# Nanobody designs against a DUF4404 family protein

The target was a DUF4404 family protein from Chloroflexota.

Target sequence: MADYKTLLQQLEGDLSKLAAASLDEDSRELVEGMREDIQDVLSSEAVPGFFSQRLSFFAMEFEADHPQLTALANQVINALSNMGI

Starting nanobody, numbered sequentially: EVQLVESGGGLVQPGGSLRLSCTASGMTYEIVIMGWYRQAPGNQRELAATIDIYGRKKYADSVKGRFTISRDKNTVYLQMNSLKPEDTAVYYCHLRVLDDNLNPLHYWGQGTQVTVSS

Folding the sequences together gives this model.
């Protein structure tokens, strides 16, 4: 079972690369918002109750354009669910 | 249970302003999008403005530059400036929510009438 911190670090890394690429303004706001939420979770080592909903919203918004990010976000959601979050 | 309380509608002259508000209560899940749709007589309901959980805003072309959406927790506001007779409609508060199973749910307010007339 993959550790959720490892998966979040991978997602943060992939988002950082995407943020460095050419994105439209709406996509950039979504990416930076999710990056901030991930960074807060990693630094506090606490997962807020709303976090899975935010990951799911992010995945829905990026499903068509970035399916690899969607898959990784869903892996994080699954890891959190297995922890009872 | 989820309840939406809308306020701020009314009658105003062309060029006037109104501020709509909508407060969601009874919510135990994350509201991922809040916004306003409007429906004029004889027309279908159409998006006026939305704001999502990360602050991304969307506006109908017909209201850009005149309407401003904002959000404070579970309350969404629509500042409507430079109102035109074409803005006359019932304005409905709308929420998109994700439940514990991450399924999308939609909630609609009762609607508030905005009338722009001389």
């Amino acid at each position: 079972m993959a550790d959720y911190k490892t998966l979040l670090q991978q997602l943060e890394g992939d988002l950082s690369k995407l943020a460095a690429a050419s994105l439209d303004e709406d996509s950039r706001e979504l990416v930076e918002g999710m990056r901030e939420d991930i960074q807060d979770v990693l630094s506090s080592e606490a997962v807020p109750g709303f976090f899975s909903q935010r990951l799911s919203f992010f995945a829905m918004e990026f499903e068509a354009d970035h399916p690899q990010l969607t898959a990784l976000a869903n892996q994080v959601i699954n890891a959190l669910s297995n922890m009872g979050i | 249970e989820v309840q939406l309380v809308e306020s701020g509608g009314g009658l105003v002259q062309p060029g006037g302003s109104l501020r709509l508000s909508c407060t969601a209560s009874g919510m135990t899940y994350e509201i991922v999008i809040m916004g306003w749709y409007r429906q004029a007589p004889g027309n279908q309901r159409e998006l006026a403005a939305t704001i999502d959980i990360y602050g991304r805003k969307k506006y109908a072309d017909s209201v850009k530059g005149r309407f401003t959406i904002s959000r404070d927790k579970n309350t969404v506001y629509l500042q409507m400036n430079s109102l035109k007779p074409e803005d006359t409609a019932v304005y409905y508060c709308h929420l998109r929510v994700l439940d514990d199973n991450l399924n999308p749910l939609h909630y609609w307010g009762q609607g508030t009438q905005v009338t722009v007339s001389s």

All structures and effects on binding described here were computed, not measured by experiment.

## Design 1

Asp52Met with Tyr54Trp, both in CDR2, lowered computed binding and was discarded. Met52 lay against target Phe57, as the aspartate had. Trp54 kept the tyrosine's hydrogen bond to target Asp37 and added one to the Gly33 backbone, but exchanged target Phe57 for Arg54 and Phe58. These contacts did not explain the decline.

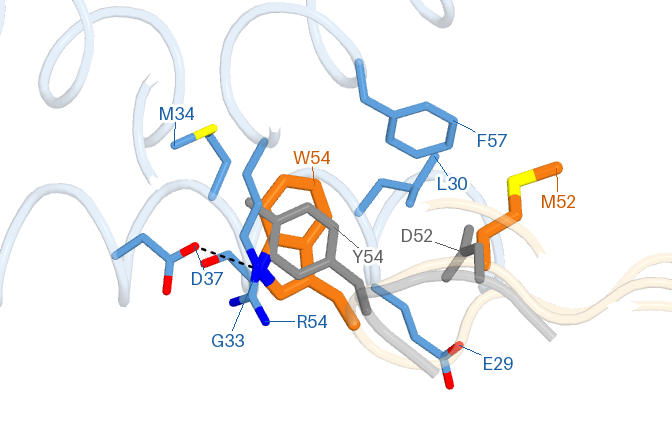
Tyr54Trp and Asp52Met near target Gly33, Asp37 and Phe57, with old side chains gray, new ones orange and target residues blue. These views use one predicted model apiece and draw its polar contacts as dashes; the discussion ignores those that don't recur across predictions.

## Design 2

Leu98Tyr in CDR3 was predicted to be neutral and was not kept. The ring retained target Gln53, Ser56 and Phe57 but lost Met60. Elsewhere, some packing disappeared while binder Lys58 gained a salt bridge to target Glu61, possibly offsetting the losses.

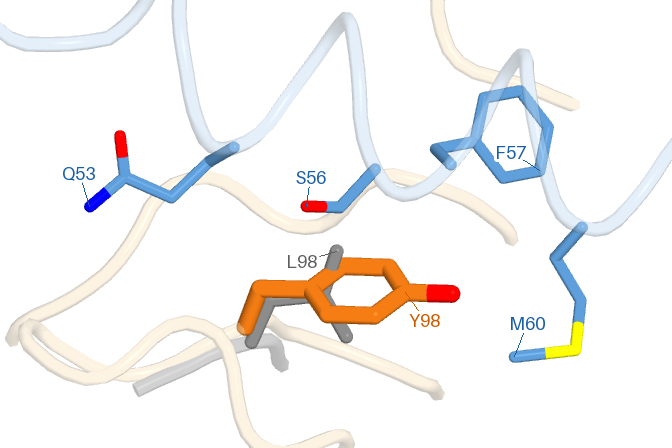
Leu98Tyr with target Gln53, Ser56, Phe57 and Met60.

## Design 3

Arg56Gly, Leu98Asn and Leu102Ile together ranked far worse, yielding no reliable binding pose. Binder Arg56 had formed a salt bridge with target Glu61, and the CDR3 leucines had covered a patch including target Gln53, Ser56 and Ile77. Disturbing both regions may have been too much.

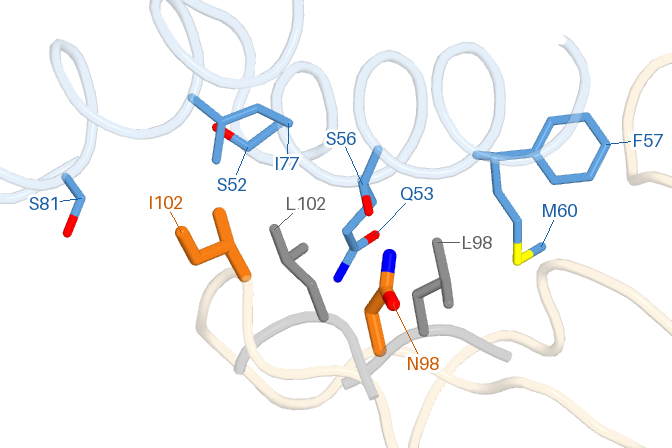
Leu102Ile and Leu98Asn with target Gln53, Ser56, Phe57 and Ile77.

## Design 4

Val32Leu in CDR1 improved the modelled interface and became the running best. Both side chains touched target Phe57, while binder Tyr54 and Leu98 now lost contact with that ring. The longer leucine may have fitted it more snugly, although the contacts alone did not show why.

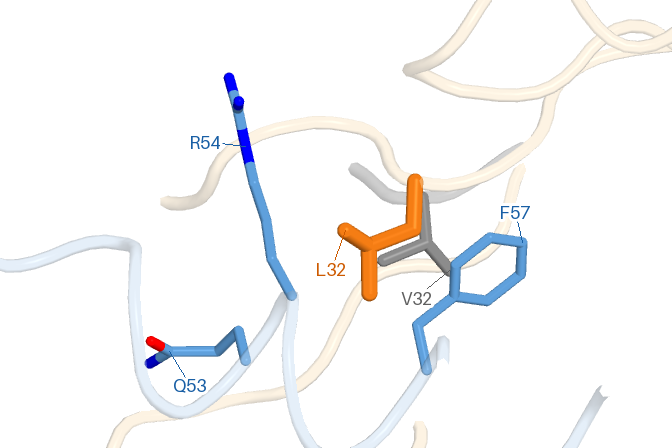
Val32Leu with target Gln53, Arg54 and Phe57.

## Design 5

Ile53Glu in CDR2 was predicted to be strongly deleterious, and the complex could not be modelled with confidence. The isoleucine had rested on target Phe57. A carboxylate, costly to strip of water, was probably a poor partner for that aromatic surface.

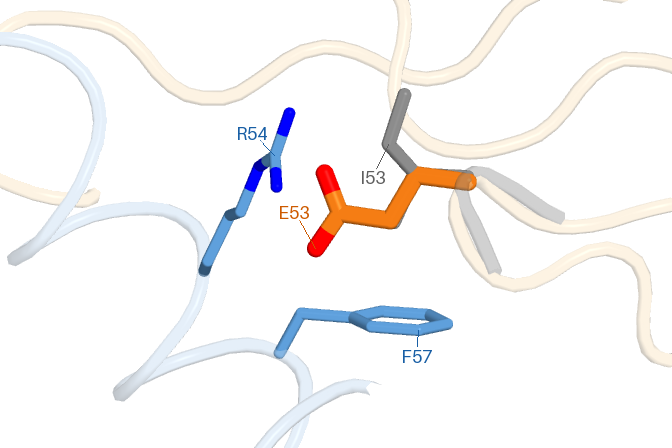
Ile53Glu, overlaid on the earlier pose, with target Arg54 and Phe57.

## Design 6

With Tyr54Leu, Arg96Val and Leu98Trp, computed binding fell sharply and no dependable pose emerged. Binder Tyr54 had lain along target Leu30, Gly33 and Met34 and hydrogen-bonded to Asp37, a bond leucine cannot make. The CDR3 changes also altered side chains facing target Phe57, Gln53 and Ser56, so the cause remained unassigned.

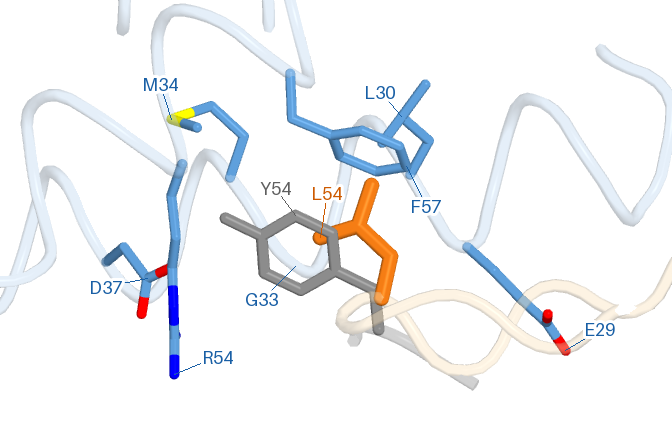
Tyr54Leu, overlaid on the earlier pose, with target Leu30, Gly33, Met34 and Asp37.

## Design 7

The combination of Tyr29Ser, Asp52Leu and Lys58Arg was far inferior by the score, with its placement uncertain. Binder Tyr29 had only grazed target Gln53, Asp52 had adjoined target Phe57, and Lys58 had paired with target Glu61. Because arginine preserves the charge, altered shape or loop conformation seemed likelier than a lost attraction.

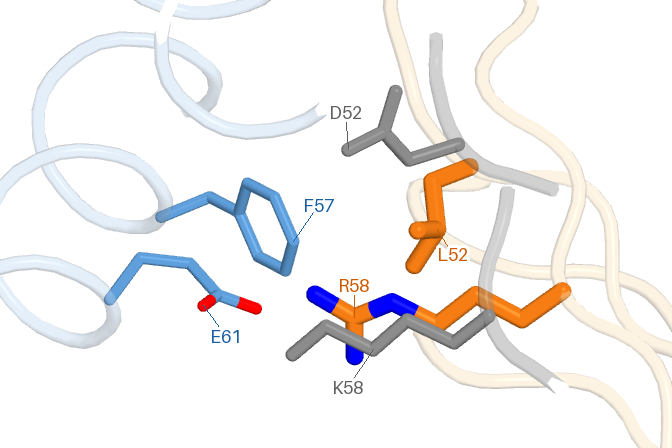
Asp52Leu and Lys58Arg with target Phe57 and Glu61.

## Design 8

Tyr54Trp, Asp99Tyr and Leu102Phe made the modelled interface deteriorate severely, leaving no trustworthy pose. Larger rings replaced the tyrosine bonded to target Asp37, an aspartate skimming target Gln53, and a leucine against target Ser52, Gln53, Ser56 and Ile77. Their combined bulk may not have fitted.

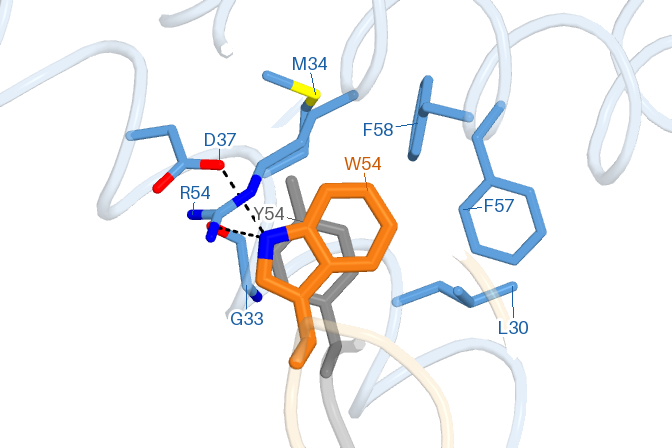
Tyr54Trp with target Leu30, Met34, Asp37 and Phe58.

## Design 9

Ile53Leu left computed binding about level and was not adopted. Leucine kept target Phe57 and reached Arg54, while neighbouring binder Tyr54 lost packing against target Met34 and Asp37. Another aliphatic side chain thus appeared acceptable here.

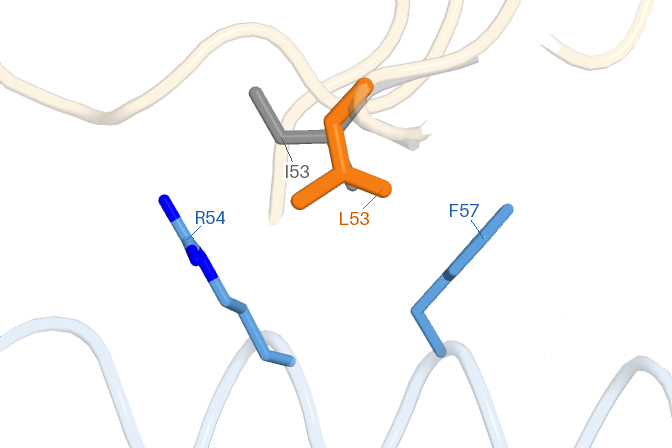
Ile53Leu with target Arg54 and Phe57.

## Design 10

Ile53His ranked far worse than the running best. Histidine touched target Arg54 and Phe57, just as leucine had, so the contacts did not account for the difference. Taken with the glutamate result, this suggested that the site disfavoured polar side chains.

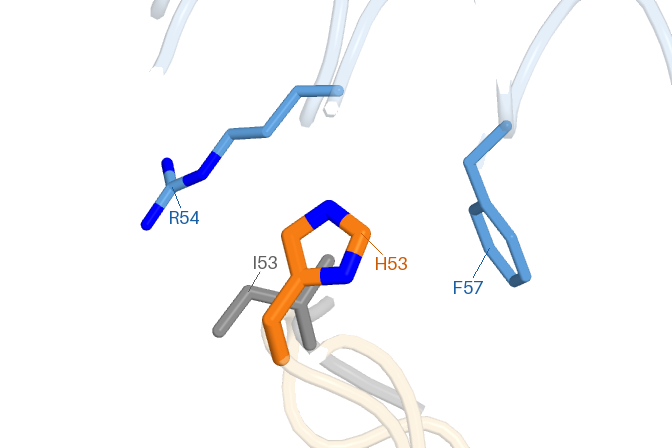
Ile53His with target Arg54 and Phe57.

## Design 11

Computed binding went down with Leu32Val and Arg96Trp. The restored valine still met target Phe57, but Trp96 gave up the arginine's contact with that ring and merely brushed target Met60. Undoing the favourable change of design 4 probably contributed, so tryptophan could not be judged separately.

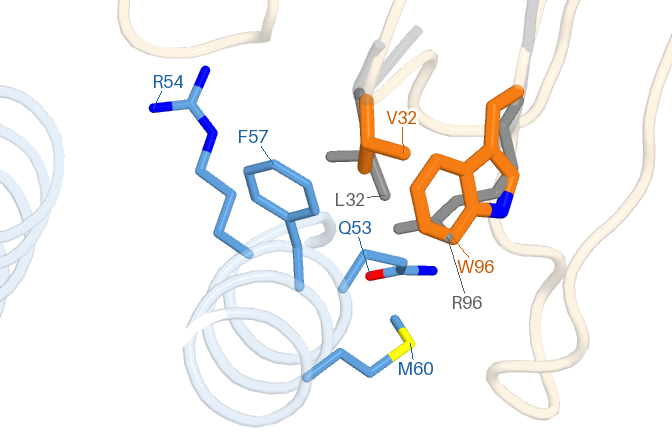
Leu32Val and Arg96Trp with target Arg54, Phe57 and Met60.

## Design 12

Leu32Phe, Lys58Thr and Arg96Glu were jointly predicted to be highly deleterious, and no credible pose was found. Binder Leu32 and Arg96 had both touched target Phe57, and Lys58 had formed a salt bridge with target Glu61. Losing positive charge and adding an acid near that glutamate may have hurt, as may crowding by phenylalanine.

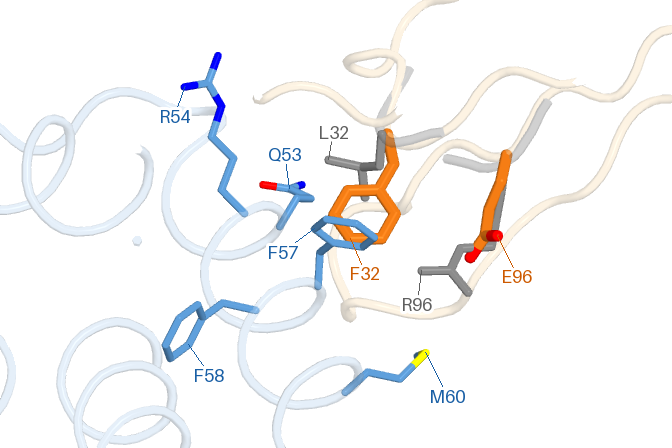
Leu32Phe and Arg96Glu, overlaid on the earlier pose, with target Arg54, Phe57 and Met60.

## Design 13

Leu98Asn ranked about the same as the running best and was set aside. Asparagine lost the leucine's contact with target Ser56 but stayed against Gln53 and hydrogen-bonded to its backbone. This position apparently accepted polar as well as hydrophobic side chains.

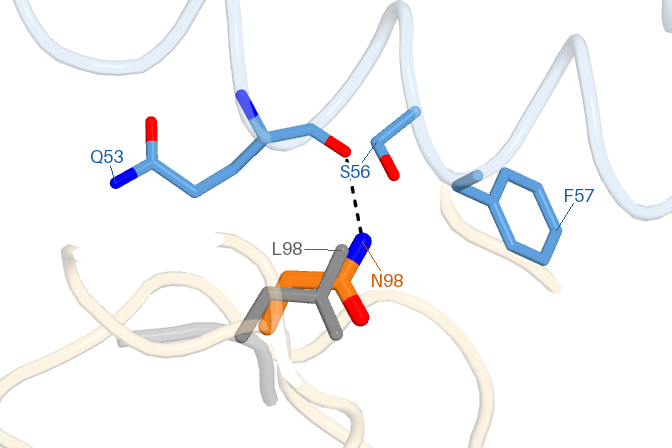
Leu98Asn with target Gln53, Ser56 and Phe57.

## Design 14

Ile53Met with Arg56Ser raised computed binding, and this CDR2 pair was carried forward. Methionine kept target Phe57 and extended to Arg54, consistent with a preference for nonpolar chains. Binder Ser56 gave up the salt bridge to target Glu61, hydrogen-bonded to the backbone of target Asp26, and retained its own backbone's bond to target Glu29. That salt bridge was therefore dispensable in the model, although neither change could be credited alone.

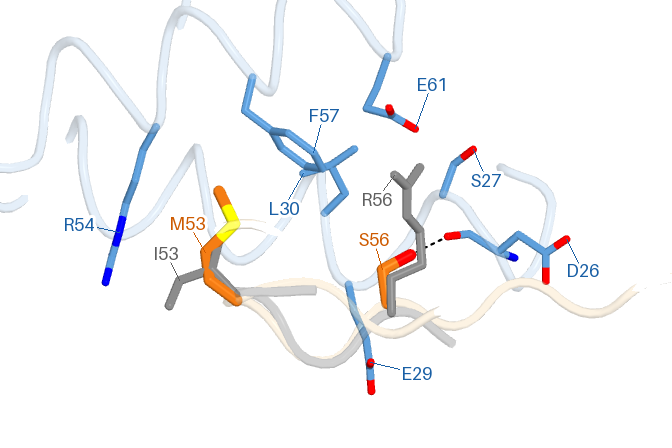
Arg56Ser and Ile53Met with target Asp26, Glu29, Arg54, Phe57 and Glu61.

## Design 15

Tyr54Asp, Asp99Tyr and Leu102Phe ranked far worse and produced no convincing pose. Aspartate removed the ring lying on target Leu30 and Met34 and would have put a like charge near target Asp37. However, the same CDR3 changes, beside target Gln53, were present in design 8 and could have contributed to both declines.

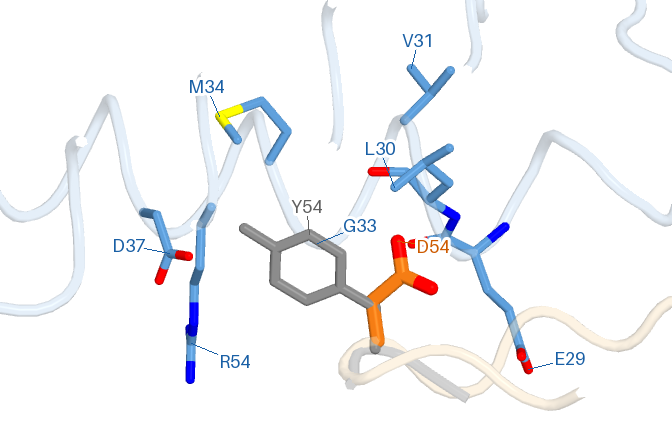
Tyr54Asp, overlaid on the earlier pose, with target Leu30, Met34 and Asp37.

## Design 16

The design carrying Ile33Pro, Tyr54Phe and Lys57Leu was markedly inferior by the score, with no well-defined pose. Binder Ile33 had contacted target Phe57, whereas Lys57 had scarcely reached target Asp26. Proline may have distorted the backbone, and phenylalanine lacks the hydroxyl for bonding to target Asp37.

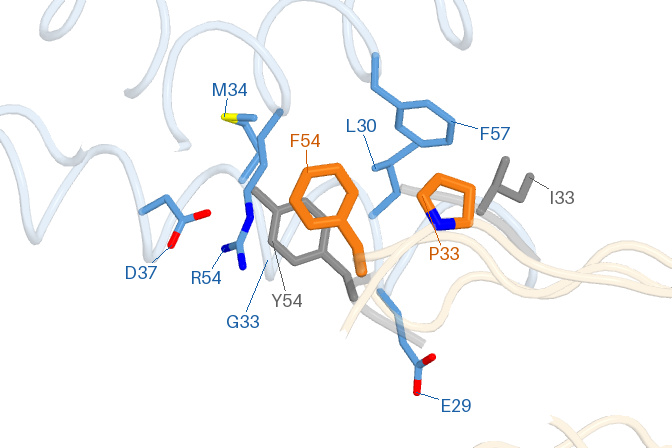
Tyr54Phe and Ile33Pro, overlaid on the earlier pose, with target Met34, Asp37 and Phe57.

## Design 17

Ile33Leu in CDR1 was predicted to be neutral, and the running best stood. Both isomers lay against target Phe57, suggesting that their different branching mattered little.

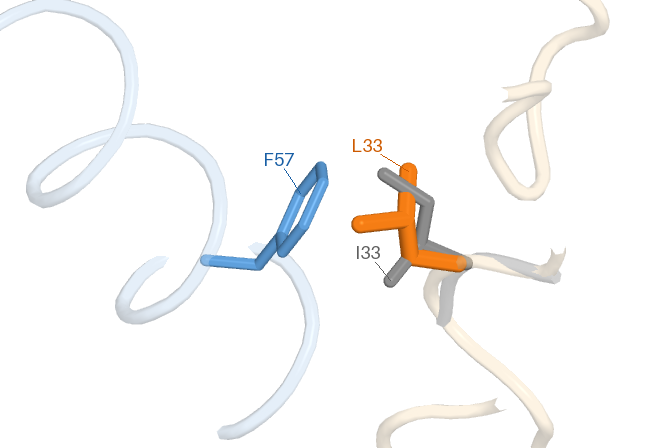
Ile33Leu with target Phe57.

## Design 18

Ile33Leu, Arg96Phe and Asn103Asp improved the modelled interface and were retained. Phe96 lost the arginine's salt bridge to target Glu61 but kept Phe57 and gained Met60, hydrophobic partners well suited to an aromatic ring. Leu33 still touched target Phe57 and had been neutral alone, and neither residue at binder position 103 made a steady contact. Phe96 was thus the likeliest contributor, though it was not tested separately.

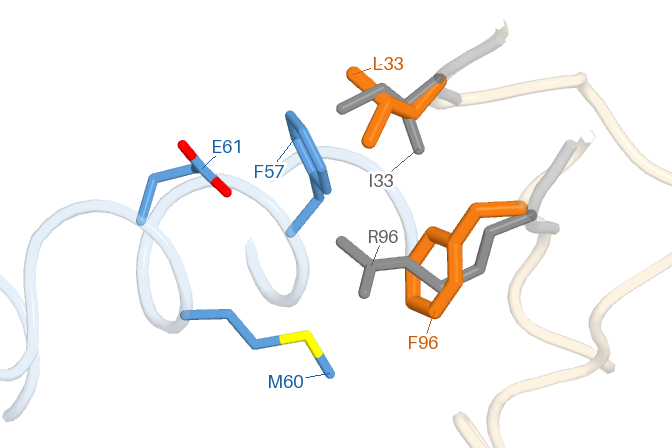
Arg96Phe and Ile33Leu with target Phe57, Met60 and Glu61.

## Overall best design

Design 18 ranked far better than the starting nanobody and had a confidently predicted interface. It carried Val32Leu, Ile33Leu, Ile53Met, Arg56Ser, Arg96Phe and Asn103Asp.

Final sequence: EVQLVESGGGLVQPGGSLRLSCTASGMTYEILLMGWYRQAPGNQRELAATIDMYGSKKYADSVKGRFTISRDKNTVYLQMNSLKPEDTAVYYCHLFVLDDNLDPLHYWGQGTQVTVSS

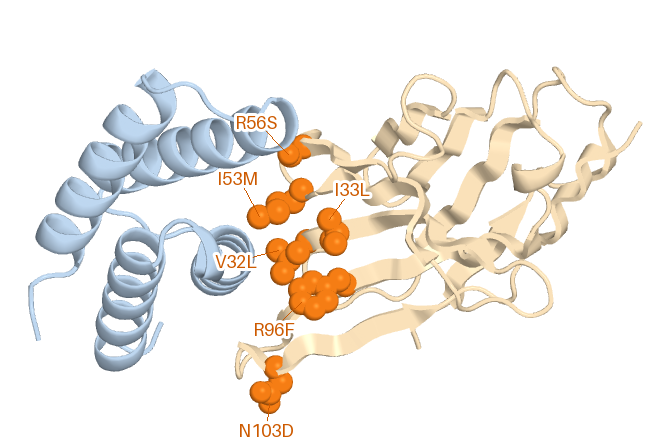
The final complex, with the target pale blue, the binder pale orange and side chains differing from the start as orange spheres.

## What the predictions favour

The predictions favoured a largely hydrophobic cluster around Phe57 on the target's helical surface, formed by binder Leu32, Leu33, Met53 and Phe96 alongside the original Asp52, with Phe96 also reaching target Met60. They supported leucine over valine at binder position 32, leucine or isoleucine at 33, and a nonpolar chain at 53.

Around this core, binder Tyr54 covered target Leu30, Gly33 and Met34 and hydrogen-bonded to Asp37. Every design replacing it ranked worse, although all carried other changes. Binder Ser56 supplied hydrogen bonds to target Asp26 and Glu29, while binder Glu30 and Lys58 formed salt bridges with target Arg54 and Glu61, respectively. The arginines at binder positions 56 and 96 were not required. Binder Leu98 and Leu102 lay over target Gln53 and Ser56, and position 98 also tolerated tyrosine or asparagine.

The clearest changes to avoid were glutamate and histidine at binder position 53. Evidence from combined changes also argued, less firmly, against replacing binder Asp52, Tyr54, Lys58 or Leu102.